Binder variants against an HMG box domain-containing protein

The target is a fungal HMG box domain-containing protein.

Target sequence: MKSISSQVSPRKMAKEGTTGKVLKEKKEKASPVEKKSGKKEKDPNAPKRPLSAYMFYSQDKRTQVKEDNPDASFGELGKILGAQWKDLDESEKKQYNDMATRDKERYTNAKAAYEGKAE

Starting minibinder sequence: ETKWERARRDARILRRFFGSMIRRAKGEALAREIREMLEYEMSMYRRLFRRIAIAEGAPHLIASFQ

The predicted pose of the binder on its target:
């Protein structure tokens, strides 16, 4: 259960467990850096990371996989999508690779603009 | 099954499935790709859970899903 980063927001309510009583304790496991120090990584003006081909594939197919598996949980859907991507032919992967290339171009341009202003 | 219990189960499913694929991957490039796929699925899942936790007034639970 315990993982690395504690990136959490302020809490609001602290009752009603998960099994019908949800424990409400918000814990800040995010970067300990304040906005000033973490500006380059967590700056809301910083460009978003580029999406990979799998990310585009997963987004494109998740709705269909859910329709084909209506009782599947989110984790089960991720498992199915991961397996499908691994089995996909290279020709079929090409459209998603092209999307990833285009998004990398978007990120490169946005990052250049962002760094030009930061200088 | 509560949303919290479902969340824990989903995280285990993702880590277990992708972890097995990583261990069986032939070559570091493939293992890295599968690791990045897992990271993506986990990051999407954590964002979804964060929205749910905030909406239900339980943001403190977000830290438990790292």
């Amino acid at each position: 259960m315990k993982s690395i980063s504690s990136q959490v927001s302020p809490r609001k309510m602290a009752k009603e467990g998960t099994t019908g009583k949800v424990l409400k304790e918000k814990k800040e496991k995010a970067s300990p850096v304040e906005k000033k120090s973490g500006k380059k990584e967590k700056d809301p003006n910083a460009p978003k990371r580029p999406l990979s081909a799998y990310m585009f594939y997963s987004q494109d197919k998740r709705t269909q996989v859910k329709e084909d598996n209506p009782d599947a949980s989110f984790g089960e859907l991720g498992k199915i999508l991961g397996a499908q991507w691994k089995d996909l032919d290279e020709s079929e992967k090409k459209q998603y690779n092209d999307m990833a290339t285009r998004d990398k171009e978007r990120y490169t341009n946005a990052k250049a603009a962002y760094e030009g202003k930061a200088e | 099954e509560t949303k919290w219990e479902r969340a824990r189960r989903d995280a285990r499913i993702l880590r277990r499935f992708f972890g097995s694929m990583i261990r069986r991957a032939k070559g570091e490039a493939l293992a890295r790709e599968i690791r990045e796929m897992l990271e993506y699925e986990m990051s999407m899942y954590r964002r979804l859970f964060r929205r749910i936790a905030i909406a239900e007034g339980a943001p403190h639970l977000i830290a438990s899903f790292q």

All structures and binding effects here are computed rather than measured, and may be mistaken.

If we swap binder Glu5 to Phe, predicted binding holds about steady. The binder shifts on the target, but neither side chain at this helix 1 position makes a lasting contact. The starting design remains the parent, on which further swaps are made.

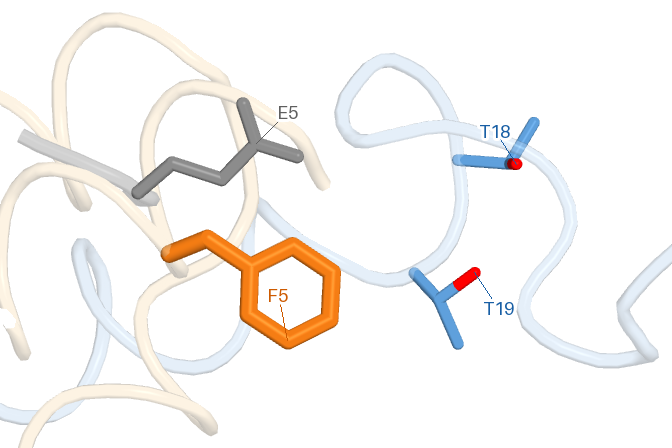
Glu5 to Phe is shown with target Thr18 and Thr19, with the old side chain gray, the new one orange and target residues blue. The close-ups each come from a single predicted structure, whose polar contacts are dashed; only those that persist from model to model count as bonds in the text.

Modelling Met37 to Tyr in helix 2 places the variant below the parent. Methionine nestles against target Tyr54, Gly82 and Trp85, whereas tyrosine keeps only Tyr54. The binder moves, and its Glu33 loses a hydrogen bond to target Trp85. A rigid ring probably fits here less well than a flexible chain, and Met37 stays.

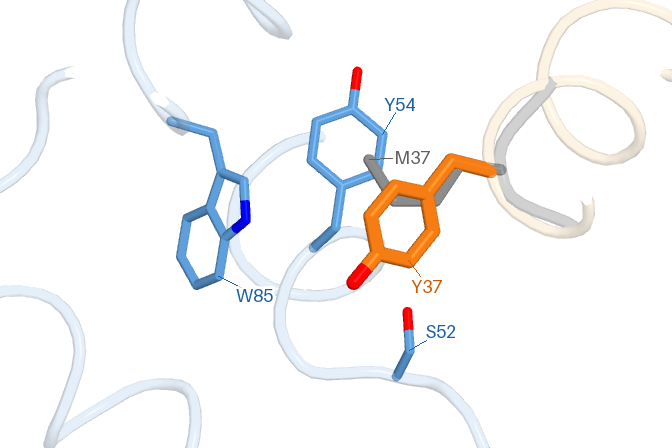
Met37 to Tyr is shown with target Ser52, Tyr54 and Trp85.

Within helix 2, swapping Glu33 to Val sharply decreases predicted affinity. Glutamate accepts a hydrogen bond from target Trp85, which the short, nonpolar valine cannot do. Valine also suits helices less well. Either effect could matter, but the variant has no reliable placement on the target to inspect, and it is dropped.

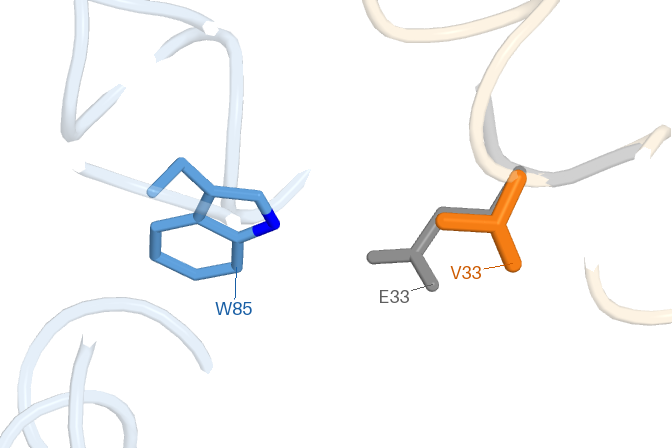
Glu33 to Val is overlaid on the parent's pose beside target Trp85.

In helix 3, His60 to Leu renders the modelled binder about as sticky as before. The pose changes, but neither residue holds on to the target, so the added hydrophobic surface apparently finds no partner. The parent is retained.

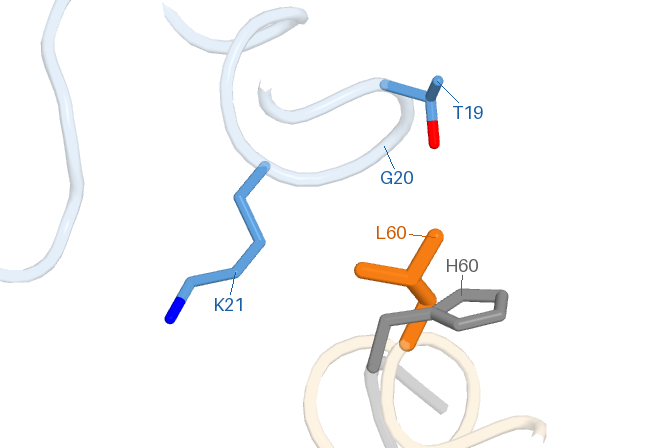
His60 to Leu is shown with target Thr19, Gly20 and Lys21.

Carrying Thr2 to Ser, Glu41 to Tyr and Gly57 to Ile, the binder is greatly impaired in predicted binding, and its position becomes uncertain. The parent's loop residues Thr2 and Gly57 make no stable contact. Its Glu41, in helix 2, hydrogen-bonds to target Tyr54 and Ser58, lies against Tyr54 and Gly78, and forms a salt bridge with Arg62. A bulky, neutral tyrosine plausibly disrupts this network, although that swap is not tested alone. None of the three is kept.

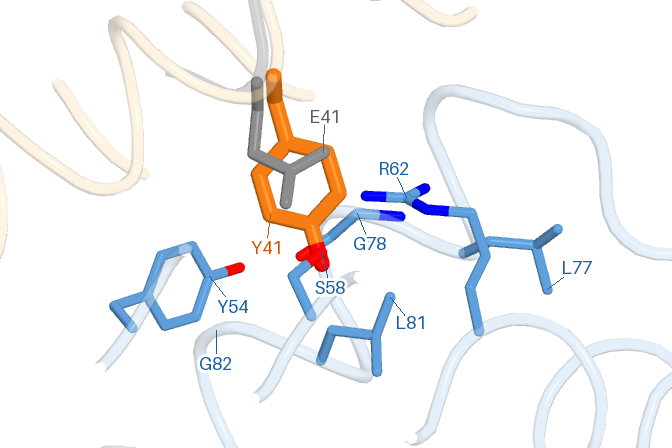
Glu41 to Tyr is overlaid on the parent's pose among target residues including Tyr54, Ser58, Arg62 and Gly78.

Combining Leu14 to Tyr, Gly57 to Asp and His60 to Lys seems to hurt predicted binding badly, leaving no dependable pose. Of the original residues, only Leu14 in helix 1 engages the target, at Gly75 and Gly78. Glycines let a neighboring helix approach closely, so tyrosine may be too large, though the other swaps could contribute. The parent stands.

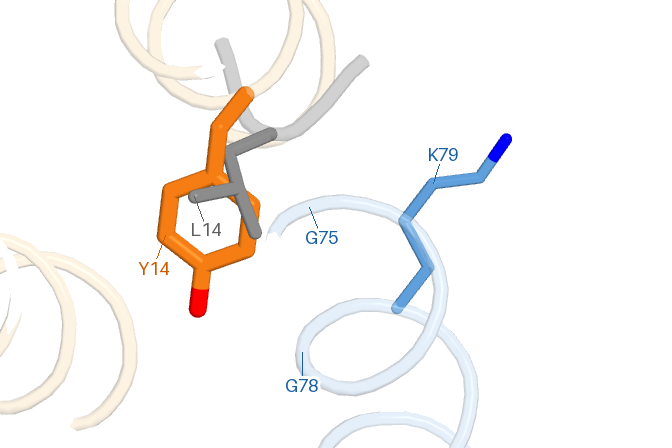
Leu14 to Tyr is shown with target Gly75, Gly78 and Lys79.

If we introduce Leu14 to Met, Glu33 to Lys and Gln66 to Glu, we see far looser predicted binding, and the complex cannot be modelled with confidence. Lysine cannot accept the hydrogen bond from target Trp85, and methionine may fit differently over target Gly75 and Gly78. The binder's terminal Gln66 has no regular contact to lose. The effects cannot be separated, and the variant is set aside.

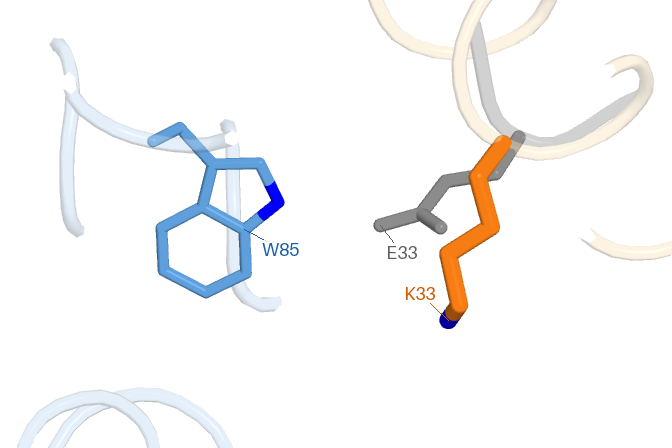
Glu33 to Lys is overlaid on the parent's pose beside target Trp85.

The prediction for Arg8 to Gln in helix 1 places it roughly level with the parent. Neither residue consistently touches the target. The binder shifts and its Phe18 loses contact with target Gly78, at no evident cost. The swap is not carried forward.

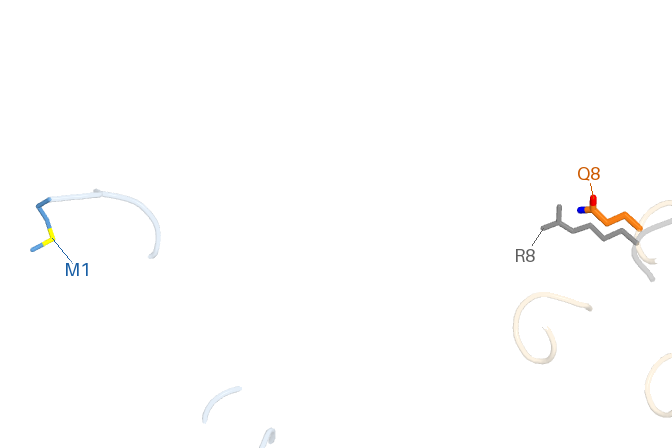
Arg8 to Gln is shown with target Met1.

Within the binder, swapping Arg8 to Lys, Leu30 to Asp and Ala63 to Gln increases predicted affinity. Leu30 in helix 2 has no steady partner, whereas aspartate forms a salt bridge with target Lys86. Binder positions 8 and 63, in helices 1 and 3, lack lasting contacts before and after. The new charge pair is the likeliest explanation, but the pose also shifts and no swap is isolated. This variant becomes the parent.

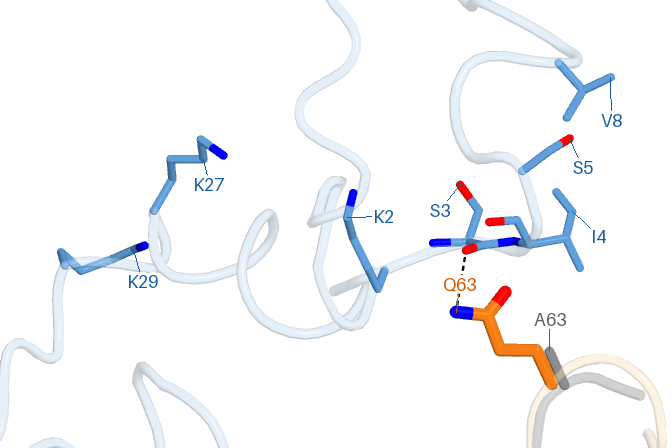
Ala63 to Gln is shown with target residues including Lys2, Ser3, Ile4 and Ser5.

In this new parent, Asp30 to Glu leaves the binder's expected grip about the same. Both carboxylates pair with target Lys86, suggesting that charge matters more here than side-chain length. Asp30 is retained.

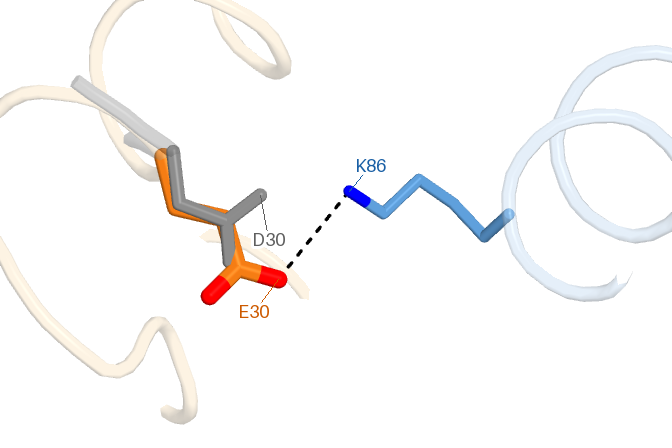
Asp30 to Glu is shown with target Lys86.

Carrying Tyr45 to Ile in helix 2, the binder is improved in predicted binding. Both residues rest against target Phe74, while the pose adjusts and binder Tyr40 loses its contact with target Ser58. The contacts alone do not explain the gain, but a smaller, wholly nonpolar side chain may sit more comfortably against the phenyl ring. This variant takes over as the parent.

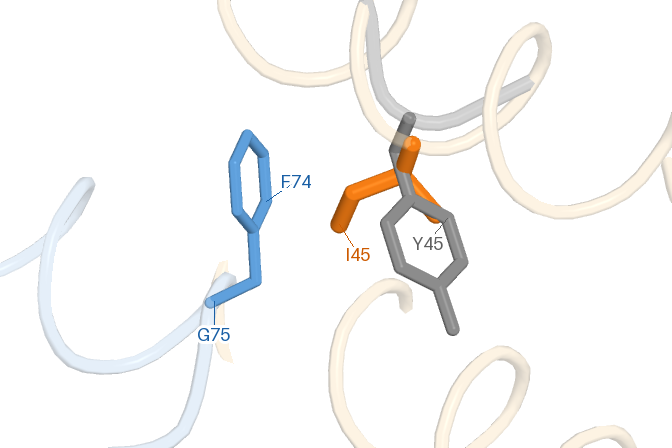
Tyr45 to Ile is shown with target Phe74 and Gly75.

Swapping Asp10 to Asn in helix 1 seems to do little to predicted binding. Asparagine preserves the hydrogen bonds to target Ser73 and the Gly75 backbone, so a negative charge appears unnecessary. It also touches target Phe74, and binder Tyr40 regains target Ser58, without a clear benefit. Asp10 stays.

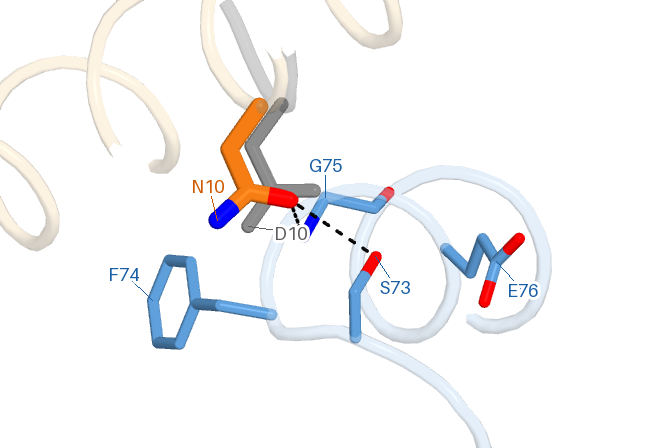
Asp10 to Asn is shown with target Ser73, Phe74, Gly75 and Glu76.

If we swap Arg51 to Glu in helix 2, we see essentially steady binding in the model. Arginine has no persistent contact, and glutamate only grazes target Thr19 and Val22 in a shifted pose. So light a touch probably adds little, and the parent is unchanged.

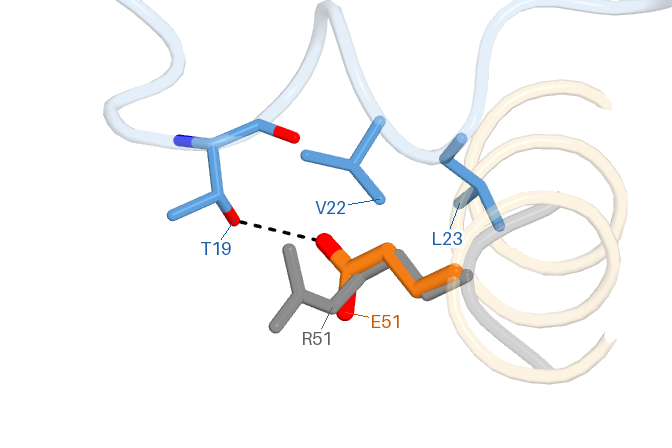
Arg51 to Glu is shown with target Thr19, Val22 and Leu23.

Modelling Arg51 to Ala puts the variant about on a par with the parent. Alanine, like arginine, forms no stable contact. With positive, negative and small neutral side chains faring alike, this position appears to contribute little. Arg51 is retained.

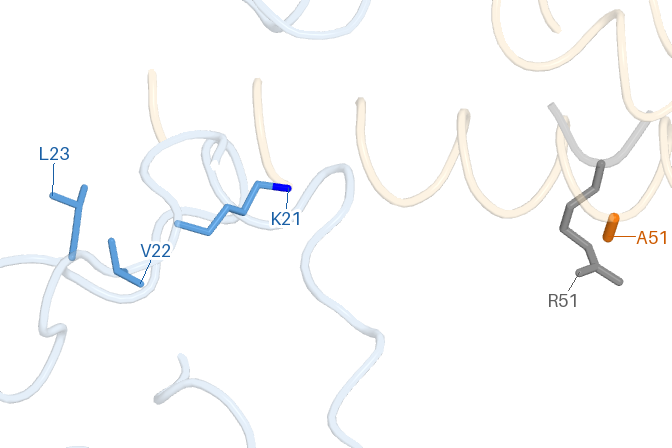
Arg51 to Ala is shown with target Lys21, Val22 and Leu23.

Within helix 1, Arg9 to Lys does not appreciably alter predicted affinity, although the binder moves. Arg9 forms a salt bridge with target Glu76 in the starting design, but that pairing is already absent in the parent, and lysine does not restore it. The swap is not kept.

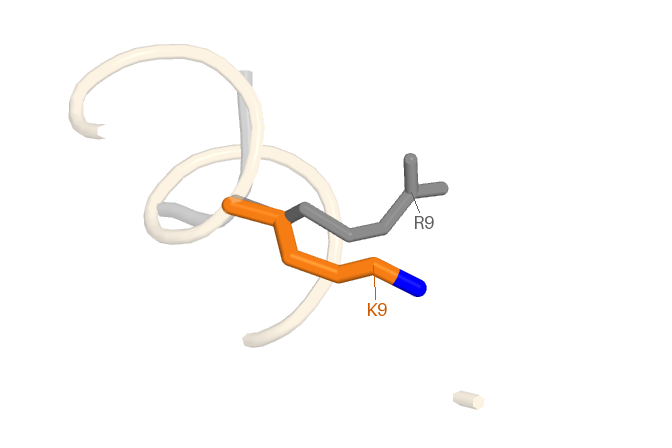
Arg9 to Lys is shown with no target residue near enough to draw.

Together, Leu14 to Lys, Phe17 to Trp and Glu33 to Val render the modelled binder far less sticky, with no trustworthy placement. In the parent, Leu14 covers target Gly75 and Gly78, and Phe17, also in helix 1, leans on target Lys79 and Ala83. Binder Glu33 now pairs with target Lys86 as well as bonding to Trp85. Val33 alone is very damaging in the starting design and may suffice here, so any cost of a charge at 14 or a larger ring at 17 is unresolved. The variant is dropped.

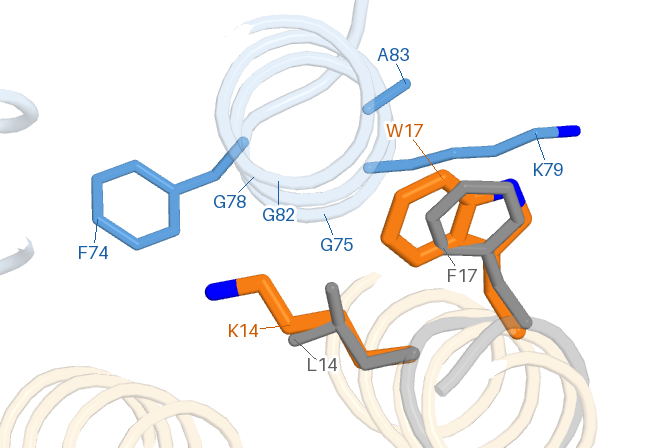
Leu14 to Lys and Phe17 to Trp are overlaid on the parent's pose near target residues including Gly75, Gly78, Lys79 and Ala83.

Carrying Ile45 to Leu, the binder improves on the parent in predicted binding. Leucine keeps the contact with target Phe74, while binder Tyr40 regains target Ser58 and binder Met44 loses target Arg62. The Ser58 contact is a doubtful explanation, since it also returns with Asn10 to no clear effect. Leucine branches farther from the backbone than isoleucine, which may suit both the helix and the fit against Phe74. The swap is kept.

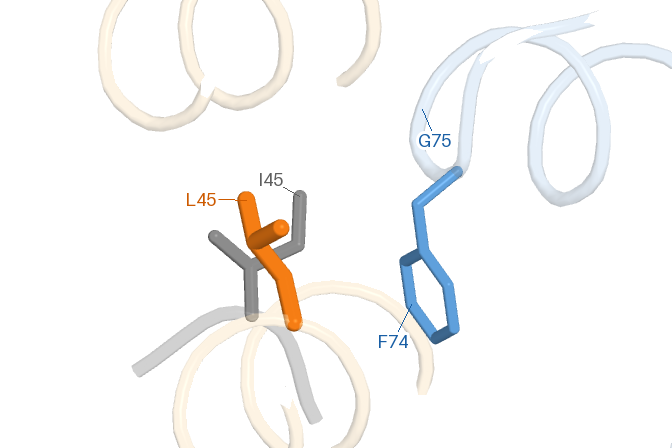
Ile45 to Leu is shown with target Phe74 and Gly75.

This variant is the best overall and is predicted to bind far better than the starting design. It carries Arg8 to Lys, Leu30 to Asp, Tyr45 to Leu and Ala63 to Gln.

Final sequence: ETKWERAKRDARILRRFFGSMIRRAKGEADAREIREMLEYEMSMLRRLFRRIAIAEGAPHLIQSFQ

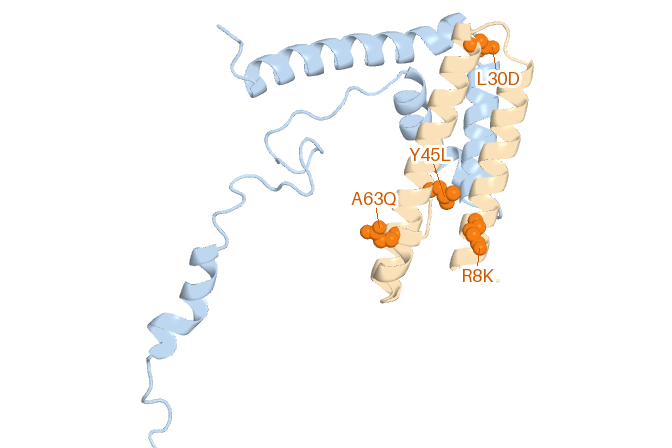
The final complex is shown with the target pale blue, the binder pale orange and side chains that differ from the start as orange spheres.

For this target, the predictions favor two binder helices that lay nonpolar side chains across a mostly helical, glycine-rich surface. From helix 1, Leu14, Phe17, Phe18 and Met21 cover the target between Gly75 and Lys86. From helix 2, a flexible Met37 fits among target Tyr54, Gly82, Trp85 and Lys86, while Met44, Leu45 and Leu48 gather on target Phe74. At position 45, leucine is preferred to isoleucine, and isoleucine to tyrosine.

The favored polar anchors are binder Glu41 for target Tyr54, Ser58 and Arg62, binder Glu33 for target Trp85 and Lys86, and probably either acidic residue at 30 for Lys86. Binder position 10 takes Asp or Asn to bond with target Ser73 and Gly75, and binder Tyr40, never varied, bonds with target Gln59. The predictions disfavor tyrosine at 37 and valine at 33. Less certainly, because these swaps occur only in combinations, they argue against lysine at 33 and against replacing Leu14 or Glu41. Single swaps at binder positions 5, 8, 9, 51 and 60, which lack firm contacts, offer little predicted gain.